# Design review: a minibinder against a putative transcriptional regulator

The starting design was a 67-residue, three-helix minibinder set against a largely helical surface of a putative transcriptional regulator from Enterobacteriaceae. The target sequence may represent a single domain of that protein.

Starting design: MTLREEMKELAKEVMDEAEEKGLSGAESIFVDLEKPPKIPPSMEEAKDAFAVLKQALKEEQAKRAAQ

Target: MYLDTSNVQSLKEKLLLCAVNEFAEYGYEGARVDNIVKAAGCSKQTVYHHFGNKENLFIEVLEYTWNDIRQKEKALDFSDLPPQKAIEKIIDFTWDYYIANPWFLKIVHSENQSKGVHYAKSQVS

All structures and binding outcomes here were computed, and none was measured experimentally.

The binder's first helix rested on target Ile87 through Val14 and Ala18. Its second helix ran from target Phe78 and Ile90 toward Trp66 and Val108, and the following loop placed binder Pro41 against target His109. The third helix lay along a hydrophobic stretch formed by target Ile87, Ile91, Trp95 and Tyr98. Each round mutated the best design so far, called the parent, and was judged against it.

## The third helix and the far end of the second

Round 1 made L57I, which left predicted affinity about the same. In the third helix, binder Leu57 had rested on target Ile87 and Ile91. Isoleucine is equally large and similarly hydrophobic, which may explain the tolerance, but the variant could not be placed reliably. The starting design remained the parent.

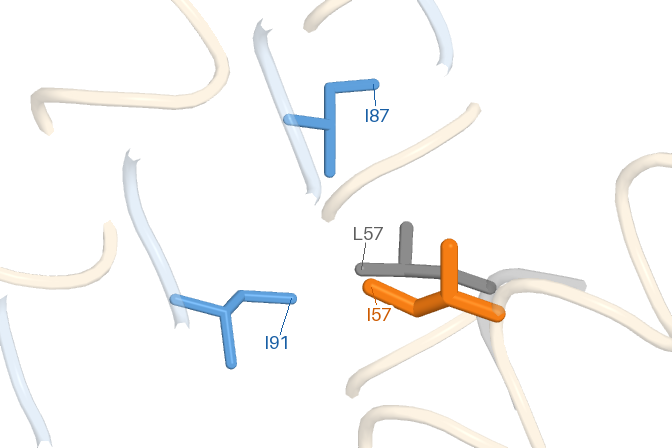
Binder mutation L57I beside target Ile87 and Ile91, with the old side chain gray, the new one orange and target residues blue. In every panel, a dashed line is a polar contact in that particular model; the text follows the consensus of the predictions, so the two can differ.

K54Q, in round 2, was predicted to weaken binding. Binder Lys54, also in the third helix, had lain against target Ile91 and formed a salt bridge with Asp92. Neutral glutamine cannot supply that charge pairing, a plausible cause of the loss, although the variant's own contacts were uncertain. Lysine was retained.

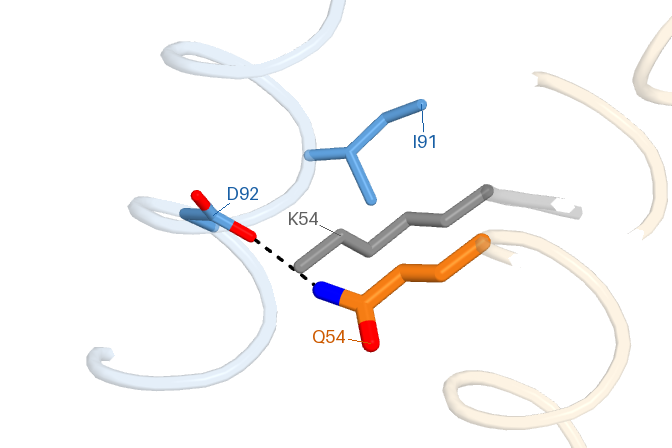
Binder mutation K54Q with target Ile91 and Asp92.

Round 3 combined E34H/F50E and came out behind in the prediction. Binder Glu34, in the second helix, had made a backbone hydrogen bond to target Tyr119, while Phe50, in the third, sat among target Ile91, Thr94, Trp95 and Tyr98. A carboxylate probably suited that mostly nonpolar patch poorly, but with paired mutations and no dependable pose, neither could be blamed alone. Both were dropped.

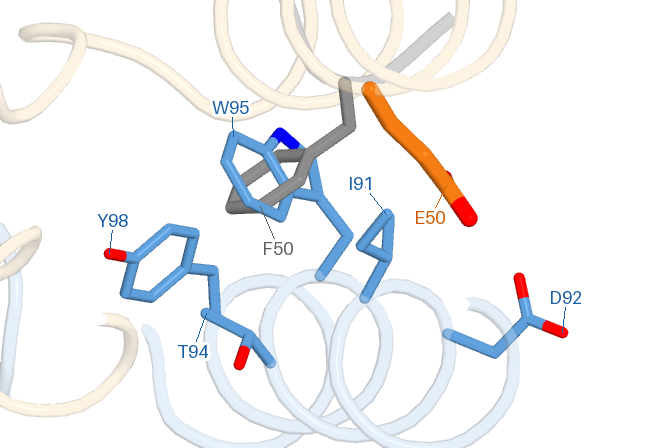
Binder mutation F50E among target Ile91, Asp92, Thr94, Trp95 and Tyr98.

In round 4, L33F/K47M was predicted to be tolerated, without a gain. Binder Leu33, in the second helix, had touched target Val124 and made a backbone hydrogen bond to Tyr119; binder Lys47, in the third, lay on target Trp95. Both replacements offer nonpolar surface, but the modelled arrangement was too uncertain to show whether they used it. The parent stood.

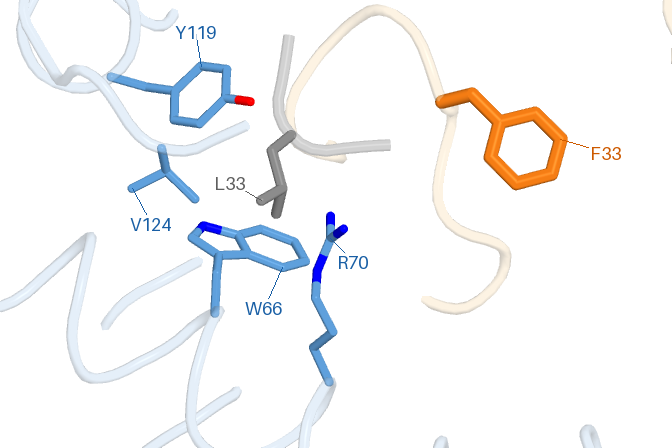
Binder mutation L33F, with the variant laid onto the parent's pose, near target Trp66, Arg70, Tyr119 and Val124.

## Contacts with target Ile87 and Trp95

Round 5 introduced V14I, and predicted affinity held steady. Valine and isoleucine at this first-helix position both met target Ile87, so the added carbon found no new partner. Valine stayed.

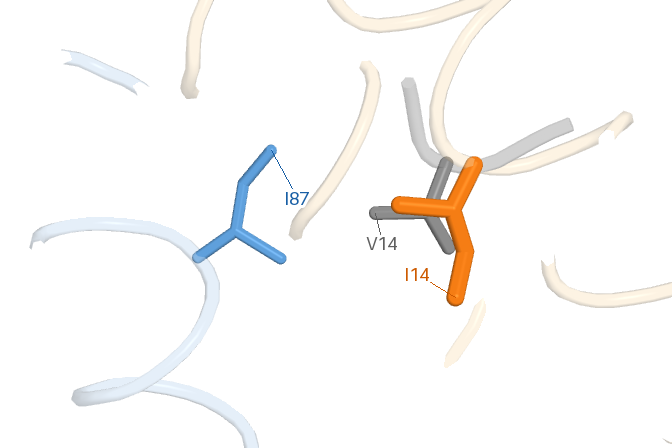
Binder mutation V14I next to target Ile87.

K47I, in round 6, came out level with the parent in the prediction and was not kept. Isoleucine lay on target Trp95 as lysine had, suggesting that this contact did not need a positive charge. The binder shifted, bringing its Leu3 and Glu6 onto target Pro83 and its Met7 onto Ala86, while its Leu23 left target Ala86 and its Glu27 left Glu73. These exchanges may have offset one another.

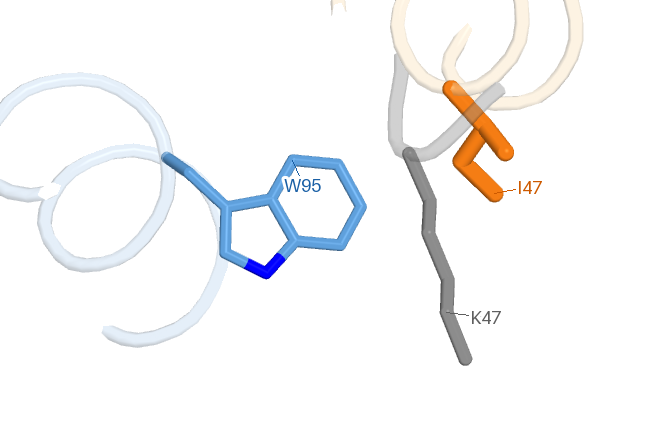
Binder mutation K47I next to target Trp95.

## The binder loop and its flanks

With S42T in round 7, predicted affinity rose sharply. Serine and threonine alike only grazed target Leu105 from the loop, although binder Ala46 gained a contact with target Tyr98. The branched threonine may have steadied the entry into the third helix, but its own contacts did not explain so large a gain. This variant became the parent.

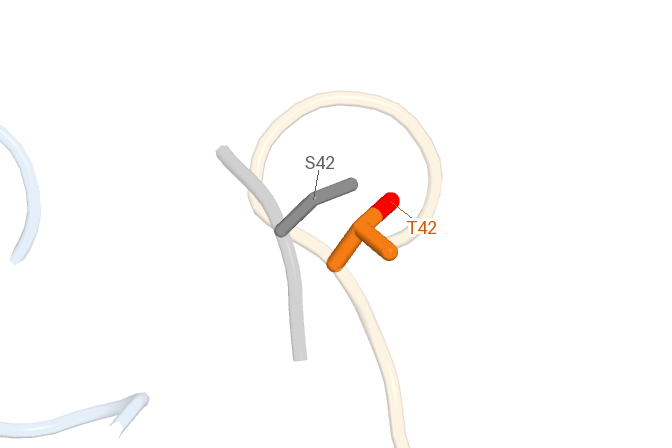
Binder mutation S42T, with no target residue near enough to be drawn.

Round 8 added P40A/D48E, which was expected to enhance affinity. Binder Pro40 had made no stable contact from the loop, whereas alanine settled against target Val108 and His109. Binder position 48, in the third helix, had no lasting contact with either side chain. Removing the proline ring may have let the loop fit more closely, but neither mutation was tested alone. Both were carried forward.

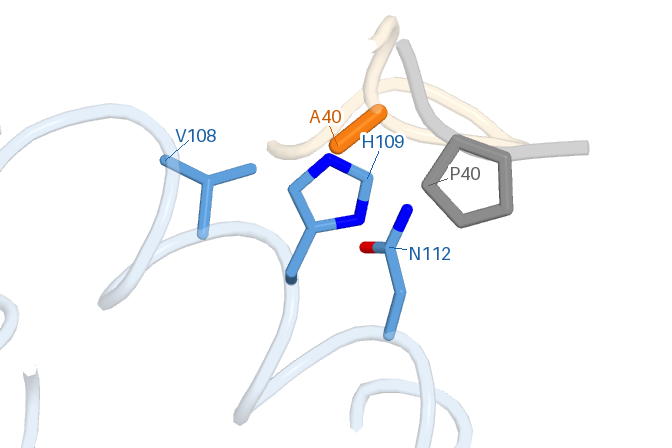
Binder mutation P40A with target Val108, His109 and Asn112.

P36L, in round 9, was predicted to be advantageous. Binder Pro36, late in the second helix, by then only brushed target Asn112 and Tyr119, and leucine had no consistent partner. The pose moved: binder Met15 reached target Gln84 and Ala26 reached Pro83 and Ile87, while binder Leu23 lost target Ala86 and Ala40 lost His109. Any benefit was probably indirect, perhaps because leucine suits a helix better than proline. The mutation joined the parent.

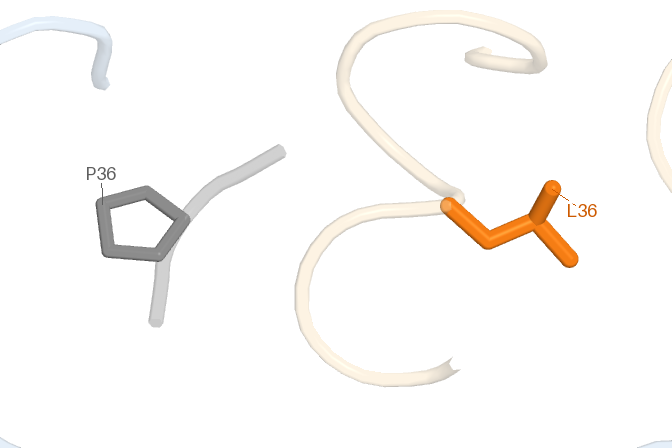
Binder mutation P36L, with the old binder laid onto the new pose and no target residue close enough to draw.

## The second helix around target Phe78 and Ile90

Round 10 tested F30P, and predicted affinity fell steeply. In this parent, binder Phe30 nestled among target Glu73, Leu76, Phe78 and Ile90; proline kept only Ile90. Contacts also changed elsewhere, with binder Leu23 leaving target Phe78 and binder Ile29 meeting target Glu73. Losing the aromatic ring and straining the helix could both have contributed. Phenylalanine stayed.

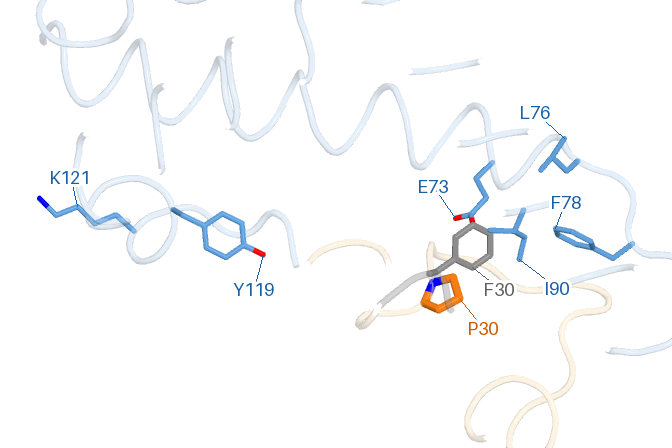
Binder mutation F30P with target residues including Glu73, Leu76, Phe78 and Ile90.

In round 11, E27Q made no appreciable difference to predicted binding. Binder Glu27 and its replacement both leaned on target Phe78, which suggests that their similar shape mattered more than charge. The parent was unchanged.

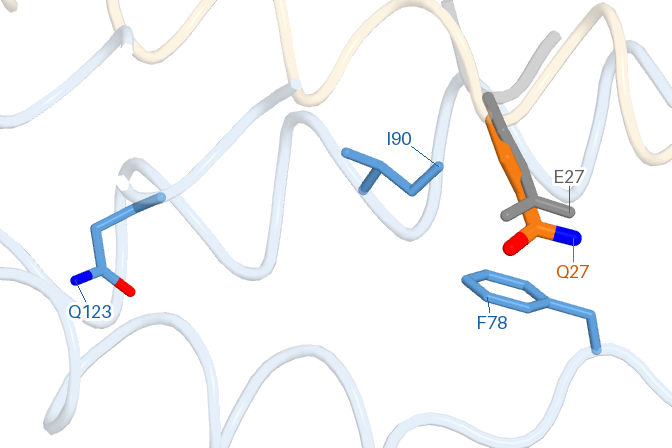
Binder mutation E27Q with target Phe78, Ile90 and Gln123.

G25M/E34V, in round 12, came out far behind in the prediction. Binder Gly25 had lacked a stable contact, and methionine reached target Ile90. Binder Glu34 had by then been resting on target Trp66, whereas valine only skimmed Val108. The binder moved, its Glu27 trading target Phe78 for a salt bridge with Arg70 and its Ala26 leaving target Pro83 and Ile87. Methionine's bulk may have displaced the helix, or valine may have been too short to replace glutamate; the effects could not be separated. Neither was kept.

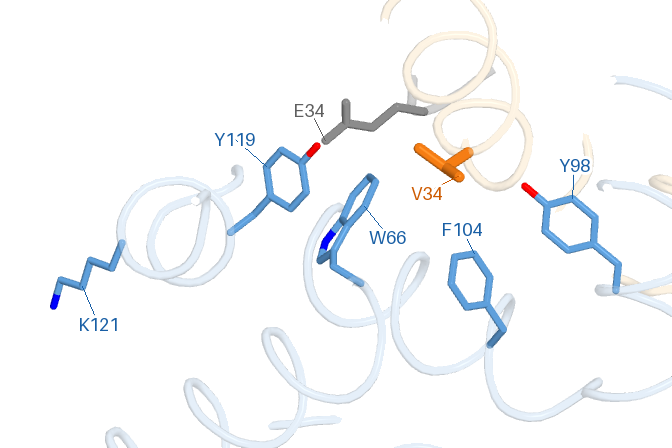
Binder mutation E34V with target Trp66, Tyr98, Phe104, Tyr119 and Lys121.

## The junction facing target Leu105 and His109

Round 13 made M43P, which was expected to reduce affinity greatly. From the start of the third helix, binder Met43 had spanned target Trp95, Tyr98, Ile99 and Leu105. Proline reached only Leu105, and binder Met15 and Ala26 also lost their former partners. Proline is often accommodated at the start of a helix, so the missing long hydrophobic side chain seemed the likelier cause. Methionine was retained.

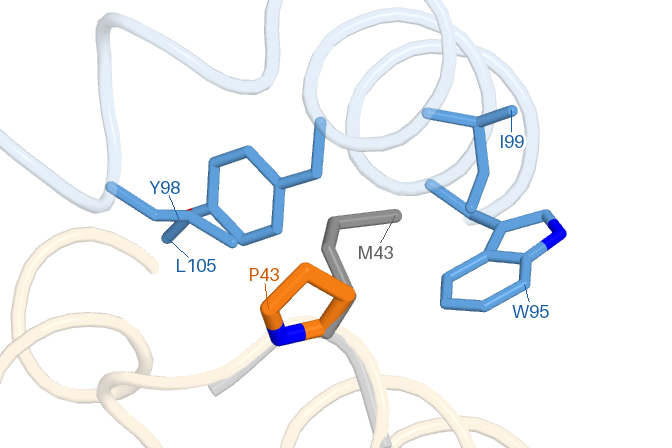
Binder mutation M43P among target Trp95, Tyr98, Ile99 and Leu105.

P41N, in round 14, was predicted to be severely damaging. Binder Pro41 had rested on target His109. Asparagine preserved that contact and added hydrogen bonds to target His109 and Asn112, while binder Pro37 and Lys38 gained contacts too. These additions did not explain the result. Proline's rigidity may have held the loop in shape, and new hydrogen bonds do not always repay the cost of removing polar groups from water. The parent stood.

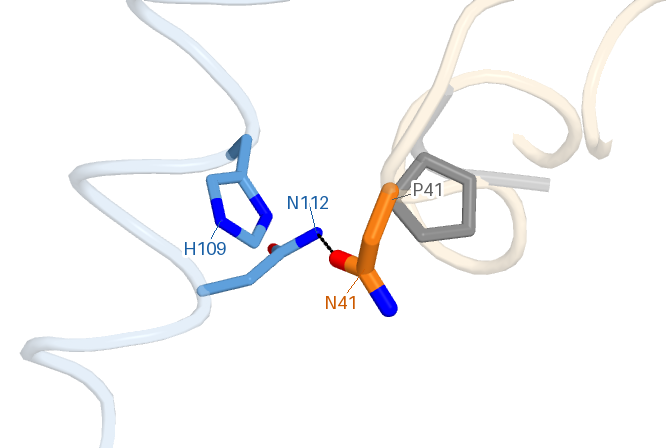
Binder mutation P41N with target His109 and Asn112.

## The first two helices over target Ile87 and Phe78

Round 15 brought V14L, and predicted affinity fell. Leucine still touched target Ile87, but its surroundings rearranged: binder Ala18 took over target Pro83 and Ile87 from Ala26, which replaced binder Glu27 on target Phe78. Since isoleucine had been tolerated, albeit in an earlier parent, this position may prefer a side chain that branches next to the backbone. Valine was kept.

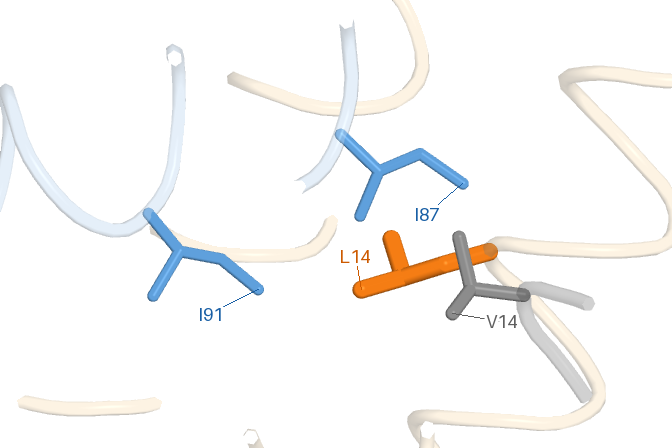
Binder mutation V14L beside target Ile87 and Ile91.

In round 16, F30K was predicted to weaken binding markedly. Lysine kept the contact with target Glu73 but gave up those that binder Phe30 had made with target Leu76, Phe78 and Ile90. A nearby opposite charge apparently could not compensate for the lost hydrophobic packing, and the mutation was dropped.

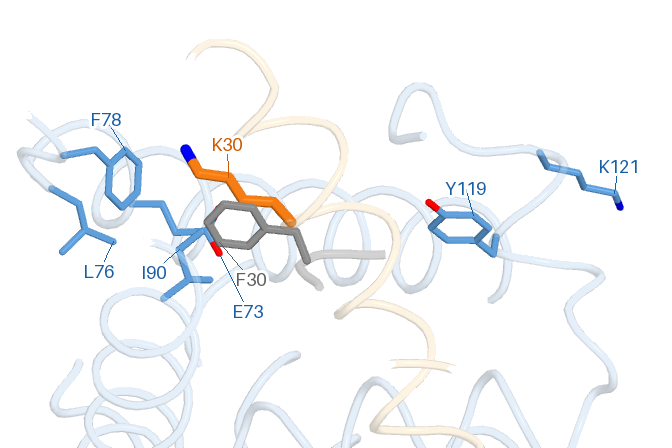
Binder mutation F30K with target residues including Glu73, Leu76, Phe78 and Ile90.

F30W, in round 17, came out far behind the parent in the prediction. Tryptophan still met target Glu73, Phe78 and Ile90 but missed Leu76. Binder Met15 also lost target Gln84, and binder Ala26 lost target Pro83 and Ile87. The larger ring probably fitted the site poorly, suggesting that aromatic character alone was insufficient. Phenylalanine remained.

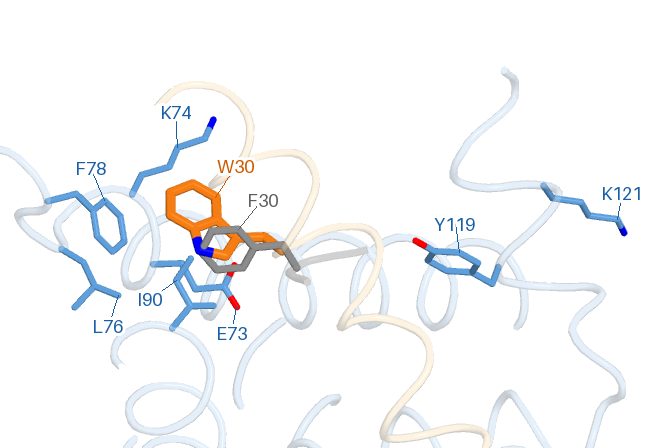
Binder mutation F30W with target residues including Glu73, Lys74, Leu76, Phe78 and Ile90.

## The interface as a whole

The best design in the series was the round 9 variant, which carried P36L/P40A/S42T/D48E. It came out far ahead of the start in the prediction, with a confidently modelled interface.

Final design: MTLREEMKELAKEVMDEAEEKGLSGAESIFVDLEKLPKIAPTMEEAKEAFAVLKQALKEEQAKRAAQ

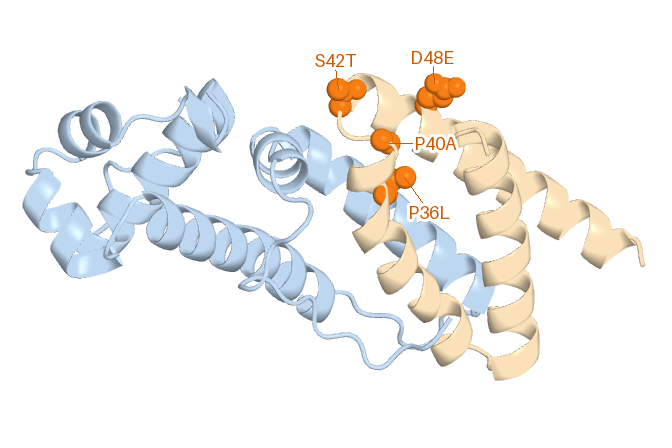
The whole final complex, with the target pale blue, the binder pale orange and side chains that differ from the start as orange spheres.

The predictions favored a binder that covered two largely hydrophobic target patches. At target Leu76, Phe78 and Ile90, they preferred phenylalanine at binder position 30 by a wide margin over proline, lysine or tryptophan. At target Trp95, Tyr98, Ile99 and Leu105, they strongly preferred the long, nonpolar Met43 to proline. Binder Phe50 covered adjoining surface, though its only substitution came with another mutation. Beside these patches, the predictions favored a positive side chain at binder position 54, facing target Asp92, and valine or isoleucine at position 14, facing target Ile87.

In and around the binder loop, they favored Thr42, Leu36 and Pro41, with Ala40 and Glu48 supported only as a pair. Proline therefore had to be judged position by position, and residues with little direct contact still mattered. Binder positions 27, 47 and, less certainly, 57 accepted the replacements tried without a predicted gain. The predictions argued against placing charge in the hydrophobic patches, resizing Phe30, combining G25M with E34V, or trading Pro41 for extra hydrogen bonds.